Designing a minibinder for a DUF967 domain protein

How can a small helical protein fit a surface where acidic and basic side chains lie among a tryptophan, a methionine and exposed loop backbone? Covering the nonpolar groups also takes water away from their polar neighbors, which then need new partners. This is the problem posed by our target, a DUF967 domain protein from Dikarya.

Target sequence: MALVPIRAPPTDLTGIAAEEARCTFSRFTADTAWRLGCMLRERLRKASTRPAVVNITLANSDQLLFHAATGPGTGPDNDQWVARKRRAVLRWGSSTWALHNKYKGDELAFAGKFQLGPRGGDYAIHGGGFPVRVKGVEGVVGVIVVSGLTMQEDHEVIVEVIEEYLQKVGSGEIQD

Starting 66-residue binder: HLSPAEKRALREKFTRIAVSMGDPEHAEQYVTRQAARYGLDYDLLLAEYEAALAVHDRRQARRLQQ

In silico complex, binder last:
Amino acid sequence: MALVPIRAPPTDLTGIAAEEARCTFSRFTADTAWRLGCMLRERLRKASTRPAVVNITLANSDQLLFHAATGPGTGPDNDQWVARKRRAVLRWGSSTWALHNKYKGDELAFAGKFQLGPRGGDYAIHGGGFPVRVKGVEGVVGVIVVSGLTMQEDHEVIVEVIEEYLQKVGSGEIQD
Amino acid sequence: HLSPAEKRALREKFTRIAVSMGDPEHAEQYVTRQAARYGLDYDLLLAEYEAALAVHDRRQARRLQQ
């Protein structure tokens, strides 16, 4: 079985911000999350032999809209990475990949900047946490998390799938 | 103060360790901590780790296909 690699994400802050802006939804419902979660699970299985977890939640209530492993071999540590990535997205309003590149992965500099003290471990600045934004709505309305591959892959697979989803909505292939 | 050669040797060592960990998210945390601890070029070390992991994963995928 031939793997289909996930494309490389941008590493410059301007490119990352442009990527996130292109991933803005017109609406975001439980049906949106189901379609995205299924598309992410399928895409991840084509990209790697490593298992991953896909998680999608609402921002204001933490309501779980989607959670699935892509295959056997994930564990409780994936759920902890999900939680830490989600917390970072909710608190700073950008993808964990954007935060990662802003601080060059230096978790101590990040924790010091925001005076987190011993709570630095509550957050992750590893790629794979991504804010759901809806046109005309201020703030993050949901969080998409992928955990299990490299941070580049965990991040960019979300972008790939959102772009595909939005294209299919625009063409009428998906009714949302 | 580490020489460029000493820094290169450390990057090679940490890359090998990170690939052997078998968990990309923990390995990436390890790599970033070592870069900070030893004043290594973070972008370079991460790129070296990712390239080595990709080689490892391609070899694993070929074995599973055989």

All structures here are predicted, and every effect on binding is computed from the modelled interface rather than measured. Each design introduces substitutions into the binder, starting from the best design so far.

1. Problem: Ala36, in binder helix 2, has no steady contact with the target. What does Ala36Tyr do? Solution: It is predicted to boost binding and is kept. Tyr36 hydrogen-bonds to the backbone of target Lys104 and rests against Asp106, while binder Gln29 gains a hydrogen bond to target Glu107. The longer side chain apparently reaches a loop that alanine cannot.

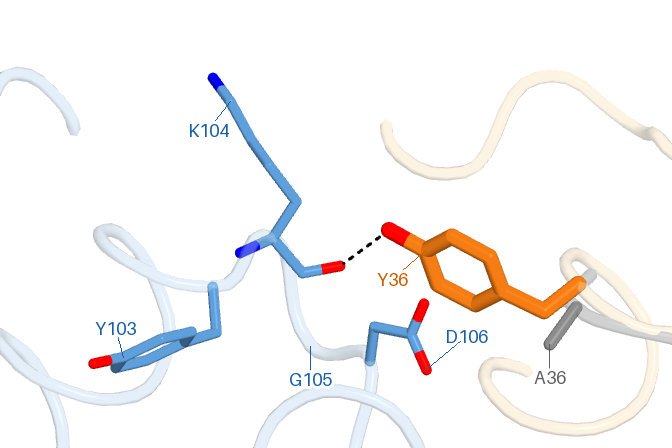
Ala36Tyr, with the old side chain gray, the new one orange, and target Tyr103, Lys104, Gly105 and Asp106 blue. Only one of the repeated predictions is pictured each time, with dashes for its possible hydrogen bonds; the text goes by what most predictions agree on, which may be fewer bonds.

2. Problem: Binder loop residue Asp23 lies near the similarly charged target Asp77, and Glu50 in helix 3 hydrogen-bonds to target Gln152. How does Asp23His with Glu50Arg fare? Solution: The calculation strongly disfavors the pair. No reliable binding mode emerges, so contacts cannot apportion blame.

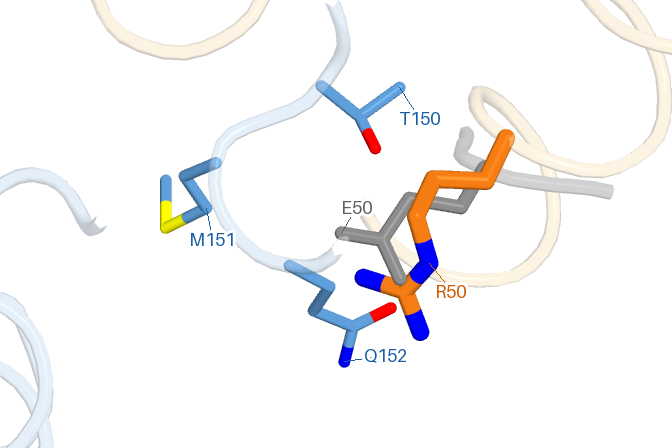
Glu50Arg beside target Thr150, Met151 and Gln152.

3. Problem: What about Asp23His alone, which removes the negative charge near target Asp77? Solution: The predicted effect is strongly negative. The binder's placement is again uncertain, suggesting that relieving this repulsion is not enough.

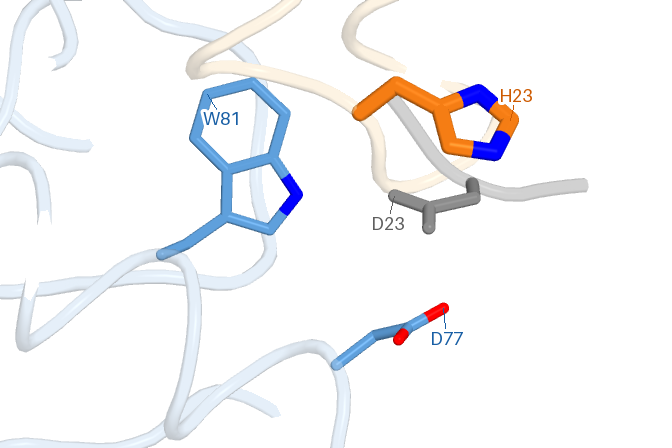
Asp23His laid onto the earlier design's pose, near target Asp77 and Trp81.

4. Problem: In helix 2, Glu25 forms a salt bridge with target Lys85, hydrogen-bonds to Ser147 and the Gly148 backbone, and lies against Trp81. Binder His26 touches target Asp77 and Trp81. What follows from Glu25Ser with His26Leu? Solution: Affinity is expected to fall sharply, and the complex cannot be modelled with confidence. Serine, short and uncharged, probably cannot maintain the glutamate's network, though leucine may also contribute.

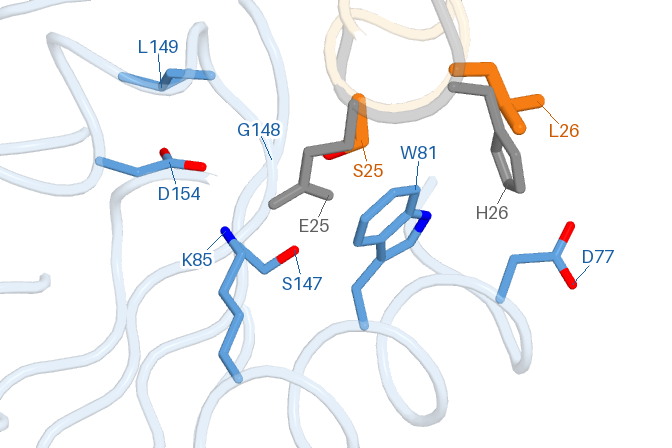
Glu25Ser and His26Leu with target Asp77, Trp81, Lys85 and Ser147.

5. Problem: Glu25 pairs with target Lys85, and Arg33, further along helix 2, with target Glu107. What do Glu25Ala and Arg33Val do together? Solution: They are computed to be highly unfavorable. No dependable pose results, plausibly because neither replacement can form a salt bridge.

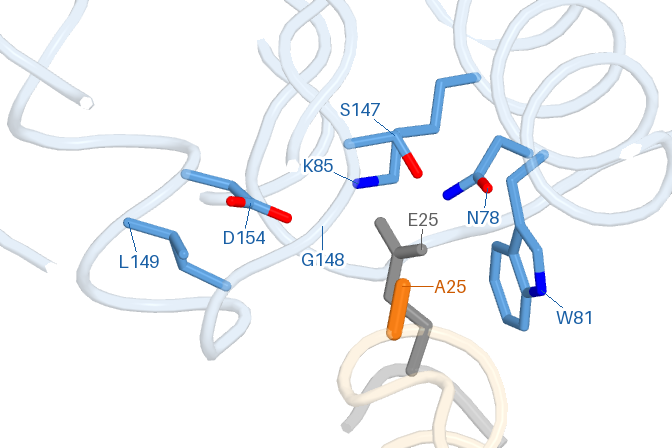
Glu25Ala among target Trp81, Lys85, Ser147 and Gly148.

6. Problem: Tyr42 in helix 3 hydrogen-bonds to target His100 and lies against Lys104 and Gly105. What if Tyr42Glu accompanies Glu25Asn, at the position facing target Lys85? Solution: The design is predicted to diminish binding greatly, with its docking unresolved. Asparagine lacks glutamate's charge and reach, and losing the tyrosine ring may add to the cost.

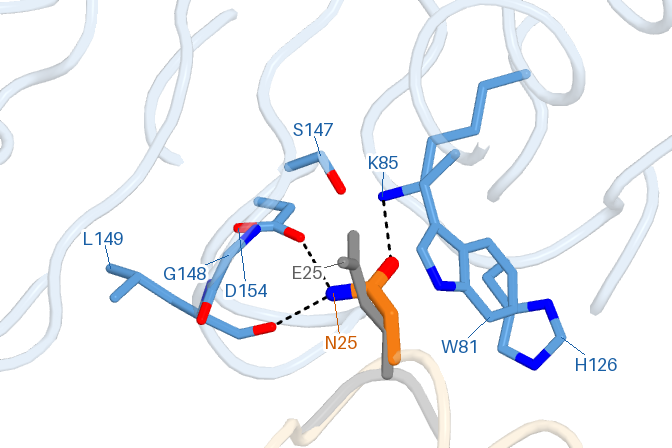
Glu25Asn near target Trp81, Lys85, His126 and Ser147.

7. Problem: Tyr30 in helix 2 makes no steady target contact, and Asp23 still sits near target Asp77. How does Asp23His with Tyr30Phe fare? Solution: The calculation favors it, and both substitutions are carried forward. His23 only grazes target Asp77, Asn78 and Trp81. Binder His26 gains hydrogen bonds to target Asp77 and Trp81, while binder Gly22 loses its backbone hydrogen bond to target Arg50. Only Tyr30Phe separates this from design 3, so it matters when His23 is present. Its contacts do not explain why, but it may act through the binder's own packing.

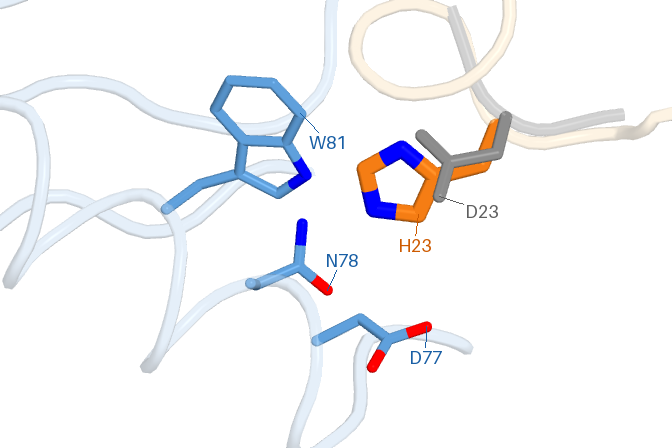
Asp23His beside target Asp77, Asn78 and Trp81.

8. Problem: Gln29 in helix 2 lies against target Trp81 and His126 and hydrogen-bonds to Glu107. Binder His56 in helix 3 just brushes target Arg50. What do Gln29Met and His56Asn bring? Solution: Their predicted effect is strongly negative. Met29 retains only the contact with target Trp81, while Asn56 remains peripheral. The loss of a polar group at position 29 is the likelier cause.

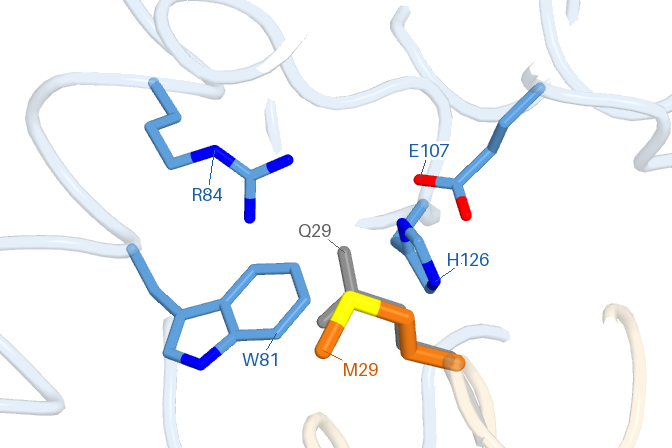
Gln29Met with target Trp81, Arg84, Glu107 and His126.

9. Problem: Thr32 in helix 2 lightly touches target Gly105 and Glu107. What happens when Thr32Ile joins Gln29Glu, which replaces the amide bonded to target Glu107? Solution: Predicted binding is essentially unchanged, and neither is kept. Glu29 still meets target Trp81 and His126 and forms a salt bridge with Arg84, but now places a negative charge near Glu107. Binder Ile32 rests on target Gly105. Gains and losses may cancel.

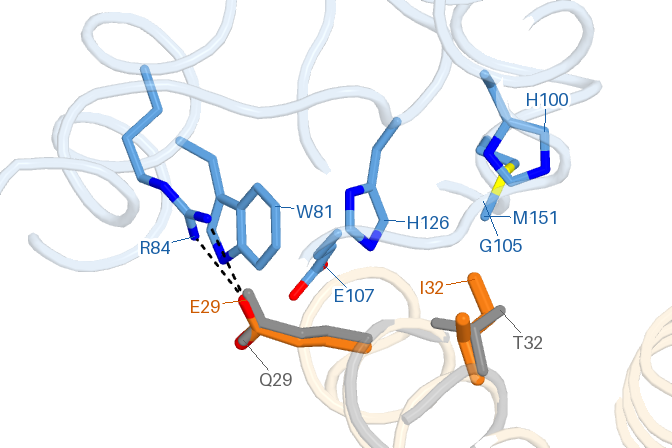
Gln29Glu and Thr32Ile with target Trp81, Arg84, Gly105 and Glu107.

10. Problem: In the best design so far, Glu50 makes only glancing contact with target Gln152. What does Glu50Arg do alone? Solution: It is expected to reduce affinity substantially. The arginine lies against target Gln152, but binder Leu46 loses contact with target Met151, and binder His26 loses its hydrogen bond to target Trp81. The larger, oppositely charged residue may shift the whole binder.

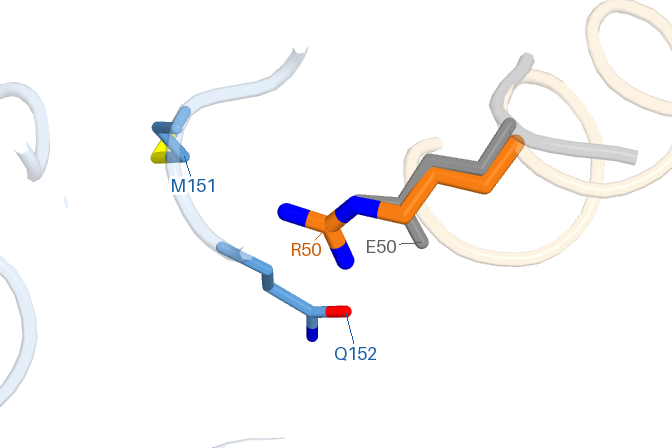
Glu50Arg next to target Met151 and Gln152.

11. Problem: His26 hydrogen-bonds to target Asp77 and Trp81, whereas binder Thr32 skims target Gly105 and Glu107. How does His26Ser with Thr32Arg fare? Solution: It is strongly disfavored by the calculation. Arg32 gains a salt bridge to target Asp106 and a hydrogen bond to the Gly105 backbone, but binder Ser26 hardly reaches target Trp81. Binder Tyr36 and Tyr42 also lose contacts with target Lys104. Either removing the histidine ring or crowding this loop could outweigh the new bonds.

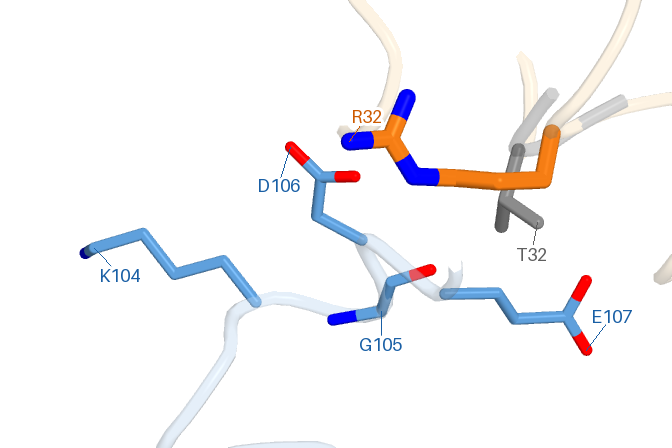
Thr32Arg beside target Lys104, Gly105, Asp106 and Glu107.

12. Problem: Glu25 engages target Lys85, Ser147 and Gly148, and binder Tyr36 bonds to the backbone of target Lys104. What comes of Glu25Asp with Tyr36Leu? Solution: The pair is computed to be very unfavorable and yields no trustworthy complex. Aspartate keeps the charge but may be too short, and leucine has no hydroxyl to offer the loop.

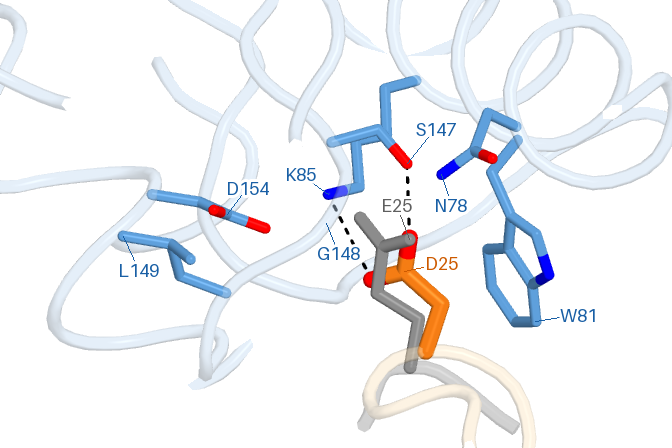
Glu25Asp among target Trp81, Lys85, Ser147 and Gly148.

13. Problem: His26 bonds to target Asp77 and Trp81, and binder Gln29 to target Glu107. What do His26Glu and Gln29Glu do? Solution: They are predicted to diminish binding markedly. Glu29 again pairs with target Arg84, while binder Glu26 touches target Trp81 without the hydrogen bonds and sits near Asp77. Since design 9 tolerates Glu29, the lost bonds and repulsion at position 26 are the main suspects.

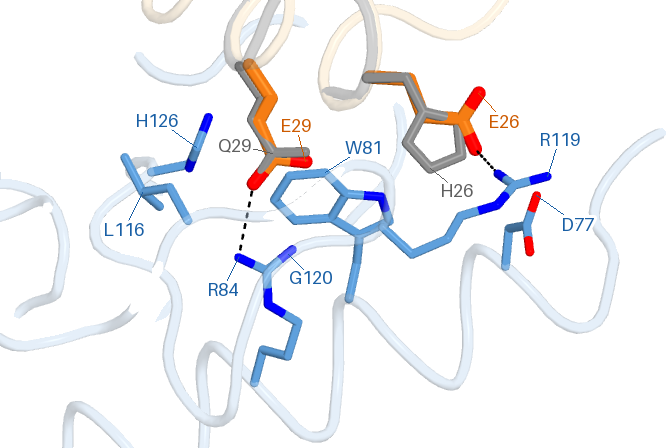
His26Glu and Gln29Glu with target Asp77, Trp81, Arg84 and His126.

14. Problem: Glu28 in helix 2 lies against target Thr150 and Met151 and hydrogen-bonds to the latter's backbone. Binder Ala51 in helix 3 has no steady target contact. How does Glu28Gln with Ala51Arg fare? Solution: The predicted effect is positive, and both are kept. Gln28 preserves those contacts and adds a hydrogen bond to target Gln152, perhaps because an amide can donate as well as accept. Binder Gly22 regains its bond to target Arg50, and binder Pro24 meets target Thr150. Arg51 finds no steady target partner but could help indirectly.

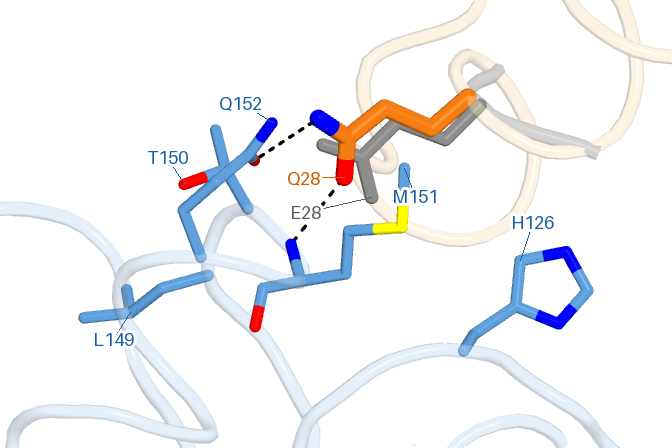
Glu28Gln near target Thr150, Met151 and Gln152.

15. Problem: Pro24, at the start of helix 2, nestles against target Arg50, Leu149 and Thr150. Binder Leu53 in helix 3 grazes target Arg50 and Thr150. What follows from Pro24Asp with Leu53Phe? Solution: A large loss of affinity is expected. Asp24 forms a salt bridge with target Arg50, but binder Phe53 has no steady contact, and Gly22 and Gln29 lose their hydrogen bonds to the target. Proline's shape and rigidity may matter more than an added charge pair, though phenylalanine's bulk could also be responsible.

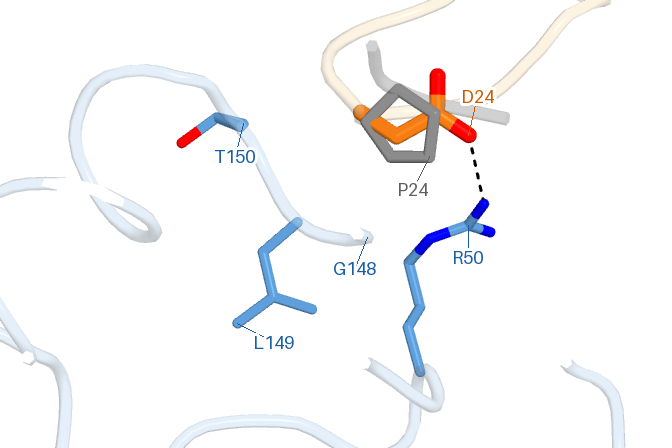
Pro24Asp beside target Arg50, Leu149 and Thr150.

16. Problem: Gln28 hydrogen-bonds to target Gln152 and the Met151 backbone, while binder Val31 in helix 2 has no steady target contact. What do Gln28Glu and Val31Leu do? Solution: The calculation disfavors them. Glu28 keeps the backbone bond, but neither it nor binder Glu50 bonds to target Gln152, and binder Leu46 leaves target Met151. This fits a preference for the amide at position 28, although no design changes that position alone.

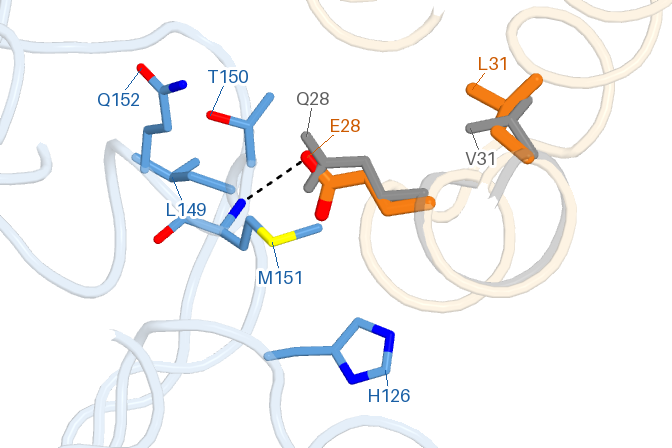
Gln28Glu and Val31Leu with target Thr150, Met151 and Gln152.

Design 14 is the best overall. It carries Asp23His, Glu28Gln, Tyr30Phe, Ala36Tyr and Ala51Arg, has a confidently modelled interface, and is strongly favored over the start by the calculation.

Final sequence: HLSPAEKRALREKFTRIAVSMGHPEHAQQFVTRQAYRYGLDYDLLLAEYERALAVHDRRQARRLQQ

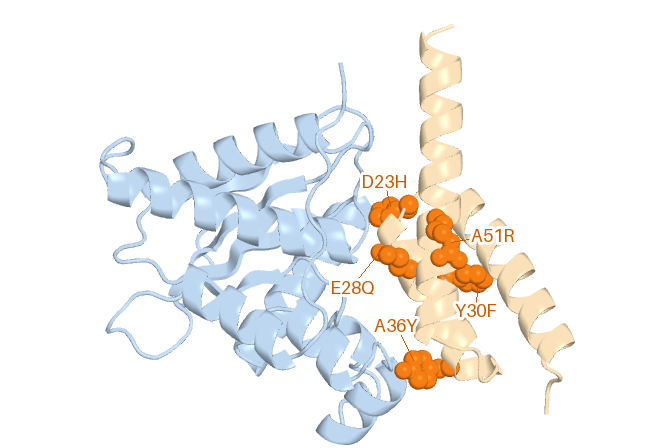
The final complex, with the target pale blue, the binder pale orange, and side chains that differ from the start as orange spheres.

What does this target want from a binder? The predictions favor a largely polar helix 2, with Glu25 reaching target Lys85, Ser147 and Gly148, and binder His26 bonding to target Asp77 and Trp81. They also favor proline at 24, glutamine at 28 facing target Met151 and Gln152, and glutamine, or possibly glutamate, at 29. Binder Tyr36 and Tyr42 supply rings and hydroxyls around the target's Lys104 loop. Binder Arg33 and Asp57 pair with target Glu107 and Arg50, respectively, and binder Leu46 covers target Met151.

In the binder, the predictions argue against arginine at 50 and against His23 without Phe30. With less certainty, because the substitutions come in pairs, they also discourage shortening Glu25, replacing Pro24 or His26, and making position 29 nonpolar. A new salt bridge is not expected to help when it comes at the cost of these established contacts.